# Side-chain replacements in a minibinder for a Roseibium protein

The target is a bacterial spore germination immunoglobulin-like domain-containing protein from Roseibium, possibly represented here by a single domain.

Target sequence: MTAGFIRRRVAAGSVLAMCAVFPHWAAADPAAPTVPAPAPALVESFSQLDAAWASAPLAFTAADFAQAPARGFGKYQPRGSAVFAPGETMTVYVQPVGYGFTSSDAGLSYDIQASYRLIMPSGQVLAAEDKFASIQGTSRSEDRQAFTSMTFTFEGLPEGAYSLETTFTDAASGKQGIITLPFEIKAAK

Starting binder sequence: MEEIIKETEFEFDGKLIKIKEGEDHVTFTVKNENGSVSITLYENSFLSREEMIRRFLKVLGIEEEE

Here is the predicted structure of the unmutated complex.
Amino acid sequence: MTAGFIRRRVAAGSVLAMCAVFPHWAAADPAAPTVPAPAPALVESFSQLDAAWASAPLAFTAADFAQAPARGFGKYQPRGSAVFAPGETMTVYVQPVGYGFTSSDAGLSYDIQASYRLIMPSGQVLAAEDKFASIQGTSRSEDRQAFTSMTFTFEGLPEGAYSLETTFTDAASGKQGIITLPFEIKAAK
Amino acid sequence: MEEIIKETEFEFDGKLIKIKEGEDHVTFTVKNENGSVSITLYENSFLSREEMIRRFLKVLGIEEEE
């Protein structure tokens, strides 16, 4: 009457007897780790998120002028104004979502390439750079907290209205997302 | 206060490229006649400064795949 217990060394597939049997050797049975399992409802929500993330376009949960470059995800202060002095440094903080991952021995990596265009209301492009950098990361897990700060300086811009267009291309999936931030150059006085 | 360990500057395809290495980060700057943009990447256990620089140069088309 011992039917309730499973003692498979290879306890494969259907039990948490993880990994881990190093048989025989081991002399005594090795102590199993004690790790609480996540609630089933939480696991299901992660699965739904995985599917939604993979099927979503490349988009952004934050895209804003910031007071300074961020040193971490979400660690920035909004500038609160899109009015800049001539030659003033312009910092943009972005948080992309929906990017893909590539797998290797090092882990799961993302790579989101960035381009920019400085545009007048007429549509004339005053400055541009294609693929000037990329947002990259590698982790043992799918790191869904990609972010970057981009710092722009445009010399000799007259007072007036402009748009800063930044285009992001996800290398893994080919998804593309475009941010357009209108701003104004105005003398400090 | 930033500490710069190494700074490399060169021209490529009409652009001025700057690579400023700090203790745990690297700042890349691409400057052309009309503007300049910089991005800073921080080192971690999976991505060294050397690898970050290699990938940046590759993105710019300065180095071919190895």
């Amino acid at each position: 009457m011992t039917a309730g217990f499973i003692r498979r060394r290879v306890a494969a597939g259907s039990v948490l007897a993880m990994c881990a049997v190093f048989p025989h050797w081991a002399a005594a049975d090795p102590a199993a780790p004690t790790v609480p399992a996540p609630a089933p409802a939480l696991v299901e929500s992660f699965s739904q998120l995985d599917a939604a993330w993979a099927s979503a376009p490349l988009a952004f949960t934050a895209a804003d002028f910031a007071q300074a470059p961020a040193r971490g995800f979400g660690k920035y202060q909004p500038r609160g104004s899109a009015v800049f002095a001539p030659g003033e440094t312009m910092t943009v903080y972005v948080q992309p979502v929906g990017y893909g991952f590539t797998s290797s021995d090092a882990g799961l990596s993302y790579d989101i390439q960035a381009s920019y265009r400085l545009i007048m209301p007429s549509g004339q492009v005053l400055a541009a750079e294609d693929k000037f950098a990329s947002i990259q990361g590698t982790s043992r897990s799918e790191d869904r907290q990609a972010f970057t700060s981009m710092t722009f300086t445009f010399e000799g811009l007259p007072e007036g209205a402009y748009s800063l267009e930044t285009t992001f291309t996800d290398a893994a999936s080919g998804k593309q997302g475009i941010i357009t931030l209108p701003f104004e150059i105005k003398a400090a006085k | 206060m930033e500490e710069i360990i190494k700074e490399t500057e060169f021209e490529f395809d009409g652009k001025l490229i700057k690579i400023k290495e700090g203790e745990d980060h690297v700042t890349f700057t691409v400057k052309n006649e009309n503007g300049s943009v910089s991005i800073t990447l921080y080192e971690n256990s999976f991505l060294s400064r050397e690898e970050m620089i290699r990938r940046f140069l590759k993105v710019l088309g300065i180095e071919e795949e190895e």

All structures and outcomes described here are computed predictions, and no binding has been measured.

## 1. Binder position 24

The first mutant changes aspartate 24 to tyrosine, in a loop where the aspartate forms a salt bridge with target Arg71. With this replacement, predicted binding tracks the starting design closely, and that design remains the current lead.

Tyr24 finds no steady partner. Binder Asn32 loses its hydrogen bond to the target's Ala128 backbone and binder Tyr42 leaves Arg71, while new contacts elsewhere may compensate.

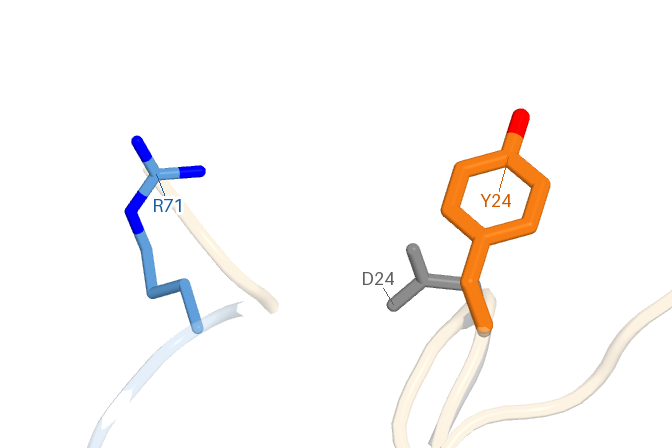
Aspartate 24 to tyrosine near target Arg71, with the old side chain gray, the new one orange and target residues blue. Dashes in these pictures mark polar contacts in a single prediction; some don't hold up in repeat predictions, and the text doesn't count them.

## 2. Binder positions 32, 35 and 60

This mutant combines asparagine 32 to proline, glycine 35 to glutamate and leucine 60 to glycine. Asn32, in strand 3, hydrogen-bonds to target Glu129 and the Ala128 backbone. Gly35, in strand 4, grazes target Tyr116, Thr153 and Phe154, and Leu60, in the helix, rests on target Phe132.

The modelled interface is plausibly less stable than the current lead's, and the mutant is dropped. No reliable pose emerges. Proline cannot reproduce asparagine's hydrogen bonding, glutamate adds bulk and charge, and glycine removes a nonpolar side chain, so any could be responsible.

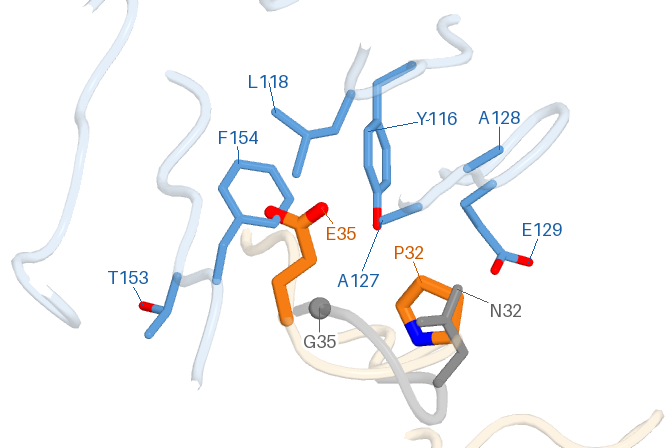
Glycine 35 to glutamate and asparagine 32 to proline, laid onto the earlier pose near target Tyr116, Ala128, Glu129 and Phe154.

## 3. Binder position 37

The replacement is valine 37 to serine, in strand 4, where valine lies against target Tyr116, Phe132 and Phe152. Predicted binding moves in neither direction, so the current lead stays.

Serine touches the same aromatic residues, suggesting that a small polar group also fits here. Binder Leu60 loses target Phe132, while binder Leu47 gains target Gln136.

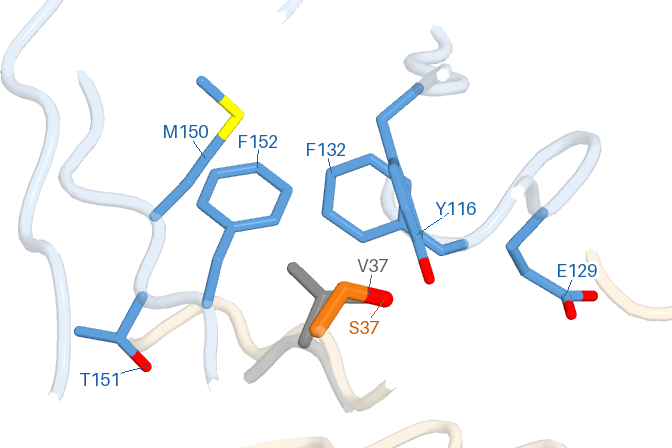
Valine 37 to serine beside target Tyr116, Phe132 and Phe152.

## 4. Binder positions 42 and 47

Here tyrosine 42 to phenylalanine accompanies leucine 47 to asparagine. Tyr42, in strand 4, packs against target Arg71, while Leu47, in a loop, only brushes target Gln136. The mutant is expected to bind far more tightly than the current lead and takes its place, carrying both replacements forward.

Phe42 keeps the Arg71 contact, Asn47 lightly touches target Thr138, and binder Val59 reaches target Gln113. A polar residue may suit the loop better than a barely buried leucine, but these modest changes neither explain so large a gain nor show which replacement supplies it.

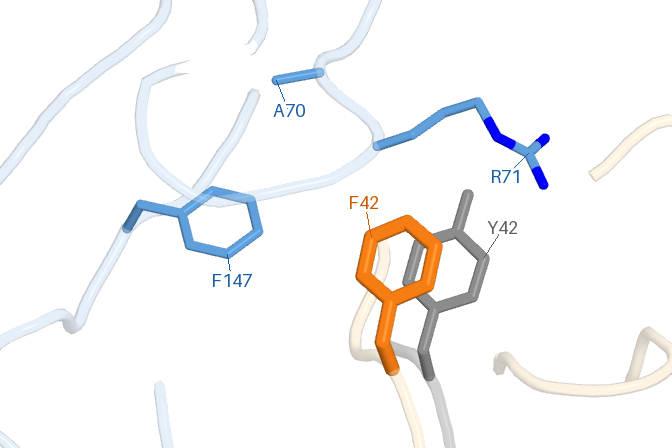
Tyrosine 42 to phenylalanine near target Ala70, Arg71 and Phe147.

## 5. Binder positions 36 and 55

Serine 36 to aspartate is paired with arginine 55 to tyrosine. Ser36, in strand 4, bonds backbone to backbone with target Thr153. Arg55, in the helix, packs against and hydrogen-bonds to target Gln136. As long as this pair is included, the binder is predicted to fall far short of the current lead, which is kept.

The mutant has no dependable pose. Aspartate is a poor strand former and may disturb the pairing, while tyrosine lacks arginine's charge and flexibility. Their effects cannot be separated.

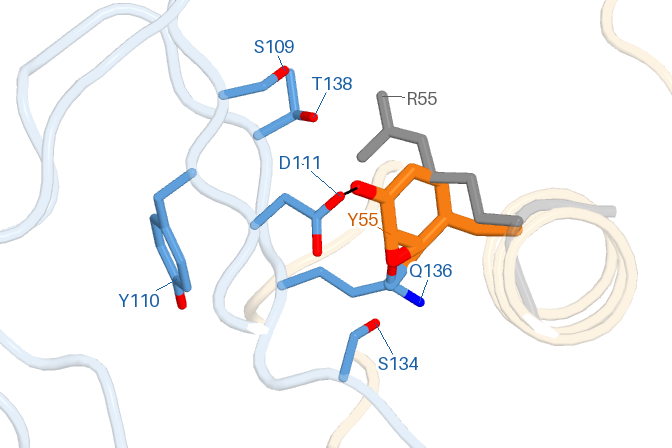
Arginine 55 to tyrosine near target Asp111, Ser134 and Gln136.

## 6. Binder positions 15, 34 and 40

The replacements are lysine 15 to glutamine, asparagine 34 to aspartate and threonine 40 to phenylalanine. Lys15, in strand 2, forms a salt bridge with target Glu129. Asn34, in a loop, lies on target Ala127, and Thr40, in strand 4, skims target Ser149. The computed interface is plausibly much less stable than the current lead's, and none of these is retained.

The binder docks differently, with Phe40 on target Glu155 and neither Gln15 nor Asp34 in steady contact. Removing a positive charge and adding a negative one near Glu129 may disfavor the original pose, though the bulky phenylalanine could also contribute.

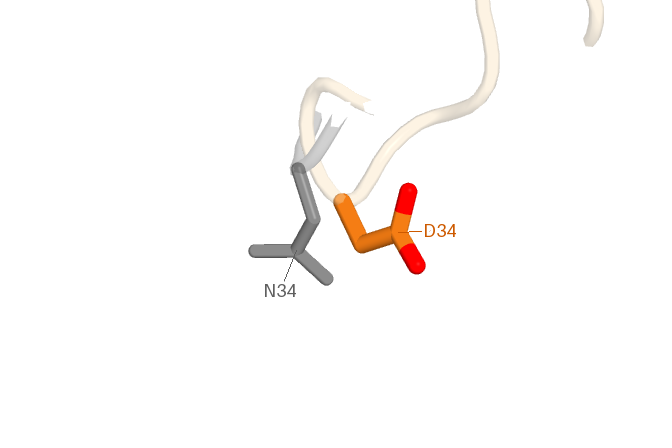
Asparagine 34 to aspartate, with the old binder laid onto the new pose and no target residue close enough to draw.

## 7. Binder position 39

This mutant changes isoleucine 39 to glutamine, in strand 4, where isoleucine contacts target Ala133 and Thr148. The predicted effect on binding is about neutral, leaving the current lead in place.

Gln39 still touches Ala133 and hydrogen-bonds to target Thr148 and the Ser134 backbone, while binder Val59 loses target Gln113. The new bonds may merely repay the cost of taking a polar group out of water.

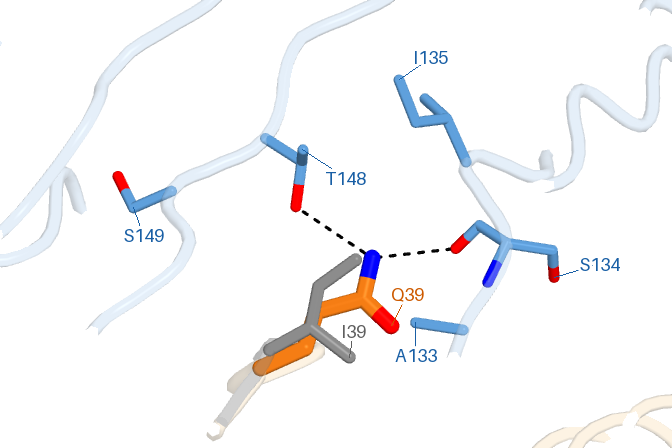
Isoleucine 39 to glutamine near target Ala133, Ser134 and Thr148.

## 8. Binder positions 42 and 45

Phenylalanine 42 to threonine comes with serine 45 to glycine. Phe42 rests on target Arg71, whereas Ser45, in a loop, has no lasting target contact. The mutant is expected to bind far less tightly than the current lead and is set aside.

Neither new residue holds the target, and gains elsewhere, including a salt bridge from binder Arg55 to target Asp111, do not compensate. Losing an aromatic face against arginine is a likely cause, although glycine may also loosen the loop.

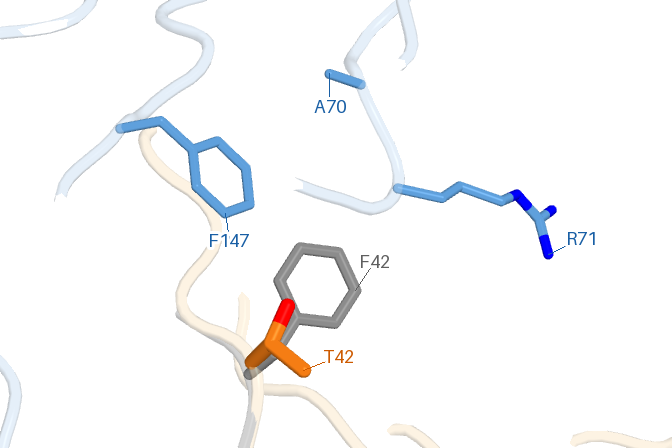
Phenylalanine 42 to threonine near target Ala70, Arg71 and Phe147.

## 9. Binder position 32

The replacement is asparagine 32 to leucine, at the residue that hydrogen-bonds to target Glu129 and the Ala128 backbone. With leucine present, the binder is predicted to underperform the current lead by a wide margin, so asparagine stays.

Leu32 packs against target Tyr116 and Glu129, but binder Val30 loses target Glu129 and Phe132, and binder Asn34 loses target Ala127. Leucine resembles asparagine in size, which suggests that the amide's hydrogen bonding holds this region in position.

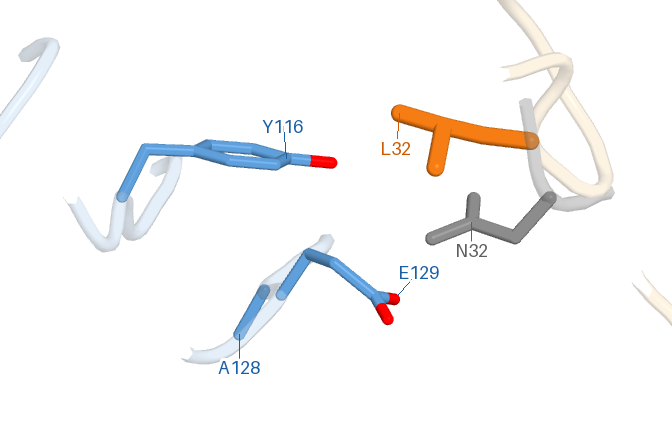
Asparagine 32 to leucine beside target Tyr116, Ala128 and Glu129.

## 10. Binder positions 34, 35 and 41

This mutant joins asparagine 34 to leucine, glycine 35 to tyrosine and leucine 41 to tyrosine. Asn34 contacts target Ala127, Gly35 grazes target Tyr116, Ala127, Thr153 and Phe154, and Leu41, in strand 4, brushes target Ser134 through Gln136. The modelled interface is plausibly less stable, and the current lead stands.

Leu34 bonds through its backbone to target Glu155. Tyr35 packs on target Tyr116 and Phe154 and hydrogen-bonds to Glu129, while Tyr41 hydrogen-bonds to Ser134. However, binder Asn32 loses its hydrogen bonds and binder Val30 leaves target Phe132. Tyr35 may be displacing Asn32, though its effect is not isolated.

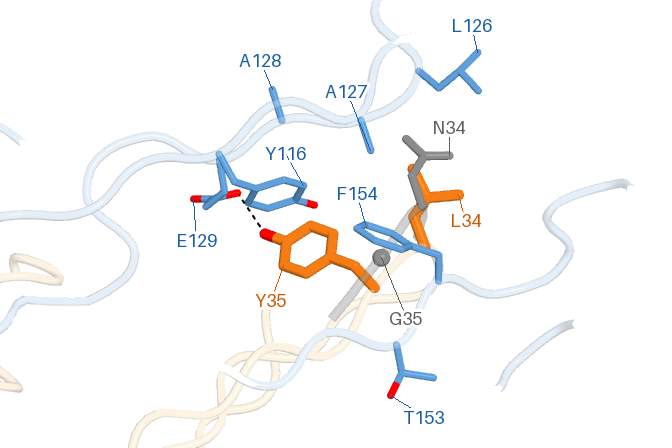
Glycine 35 to tyrosine and asparagine 34 to leucine near target Tyr116, Ala127, Glu129 and Phe154.

## 11. Binder positions 30 and 47

Valine 30 to lysine is combined with asparagine 47 to phenylalanine. Val30, in strand 3, lies against target Glu129 and Phe132, and Asn47 just reaches target Thr138. Predicted binding moves sharply downward from the current lead, and the pair is discarded.

No trustworthy pose is found. Lysine may bury a charge against Phe132 despite the nearby glutamate, or phenylalanine may suit the loop poorly.

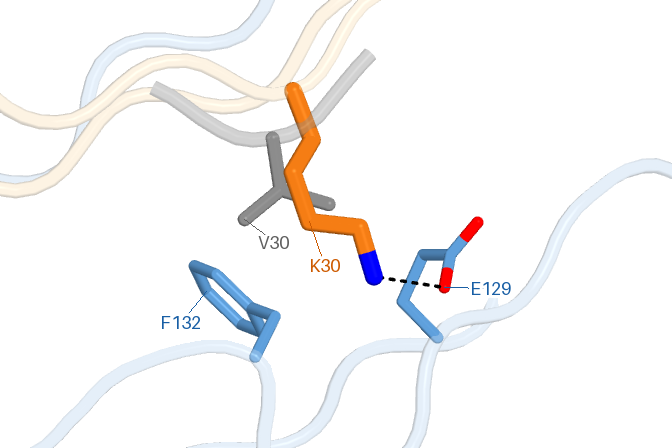
Valine 30 to lysine near target Glu129 and Phe132.

## 12. Binder position 59

The replacement is valine 59 to threonine, in the helix, where valine touches target Gln113, Lys131 and Ala133. The mutant is expected to bind about as well as the current lead, which remains unchanged.

Thr59 keeps Lys131 and Ala133 but lets go of Gln113. Its similar branched shape probably preserves enough packing.

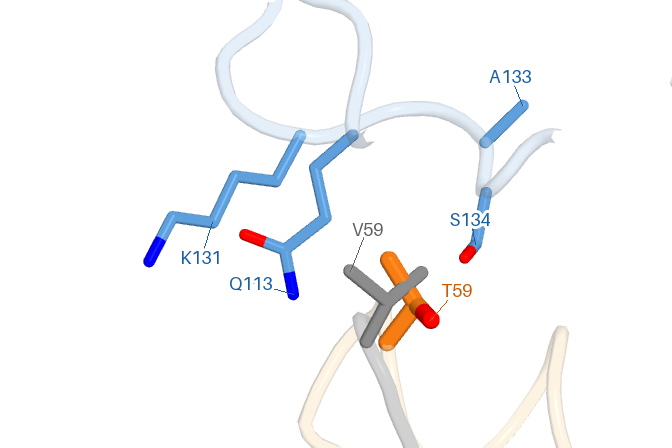
Valine 59 to threonine near target Gln113, Lys131 and Ala133.

## 13. Binder position 30

This mutant changes valine 30 to isoleucine, at the contact with target Glu129 and Phe132. While it carries this replacement, the binder is predicted to trail the current lead, so valine is kept.

Ile30 touches the same residues, yet binder Val59 loses target Gln113 and Ala133, and binder Leu60 loses Phe132. The space appears tight enough that an extra carbon nudges the helix away.

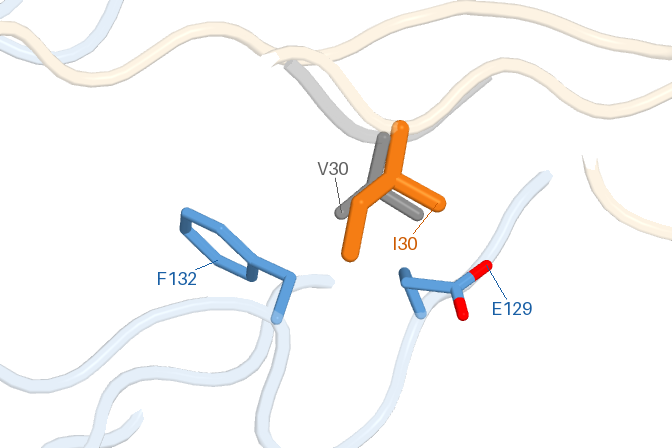
Valine 30 to isoleucine beside target Glu129 and Phe132.

## 14. Binder position 39

The replacement is isoleucine 39 to tyrosine, where isoleucine meets target Ala133 and Thr148. The computed interface is plausibly far more stable, and this mutant becomes the current lead.

Tyr39 packs against target Phe132 and Ala133 and hydrogen-bonds to the Ser134 backbone. Binder Leu41 settles on target Ile135 and binder Asn47 engages target Gly137 and the Thr138 backbone, although binder Leu60 leaves Phe132. Glutamine also bonded to Ser134 without a predicted gain, so the ring's packing is the likelier source of the benefit.

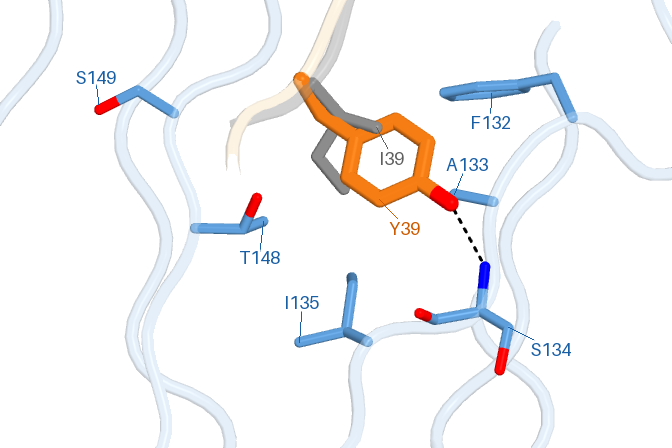
Isoleucine 39 to tyrosine near target Phe132, Ala133 and Ser134.

## 15. Binder positions 41, 44 and 52

Here leucine 41 to glutamine joins asparagine 44 to aspartate and methionine 52 to phenylalanine. Leu41 lies on target Ile135 and Gln136, Asn44 sits in a loop without a steady partner, and Met52, in the helix, grazes Gln136. Predicted binding moves upward, and the mutant becomes the current lead with all three replacements.

Gln41 keeps Ile135 and hydrogen-bonds to the Gln136 backbone, Phe52 packs against Gln136, and binder Tyr39 gains packing on target Ser134. Asp44 remains unengaged. A closer fit around Gln136 may explain the gain, but no single replacement can be credited.

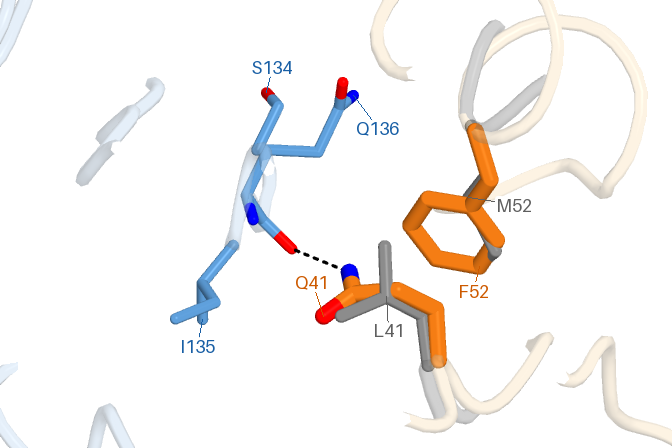
Leucine 41 to glutamine and methionine 52 to phenylalanine near target Ser134, Ile135 and Gln136.

## The best design and what the target favors

Mutant 15 is the best overall, with a confidently modelled interface and far stronger predicted binding than the starting design. It carries the new binder residues Tyr39, Gln41, Phe42, Asp44, Asn47 and Phe52.

Final binder sequence: MEEIIKETEFEFDGKLIKIKEGEDHVTFTVKNENGSVSYTQFEDSFNSREEFIRRFLKVLGIEEEE

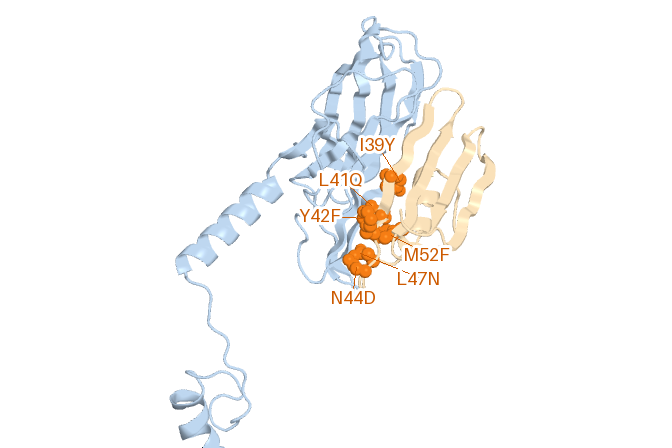
The final complex, with the target pale blue, the binder pale orange and side chains that differ from the start as orange spheres.

The predictions favor a binder strand that pairs through the backbones of Ser36 and Ser38 with target Thr153 and Thr151. Around target Glu129 and Phe132, they favor asparagine at binder position 32, a compact valine at 30 and a tyrosine at 39 that combines packing with hydrogen bonding. Evidence from combined replacements also supports positive residues at binder positions 15 and 55, facing target Glu129 and Asp111, an aromatic ring at 42 against target Arg71, and amides at 41 and 47 with a ring at 52 along target Ile135 through Thr138.

Binder positions 24, 37 and 59 accept the replacements tried with little predicted change. The models discourage a larger side chain at 30 and loss of the amide at 32 and, less certainly, bulk at 35 or removal of the ring at 42. Added contacts bring no predicted advantage in the mutants that give up Asn32's hydrogen bonding entirely.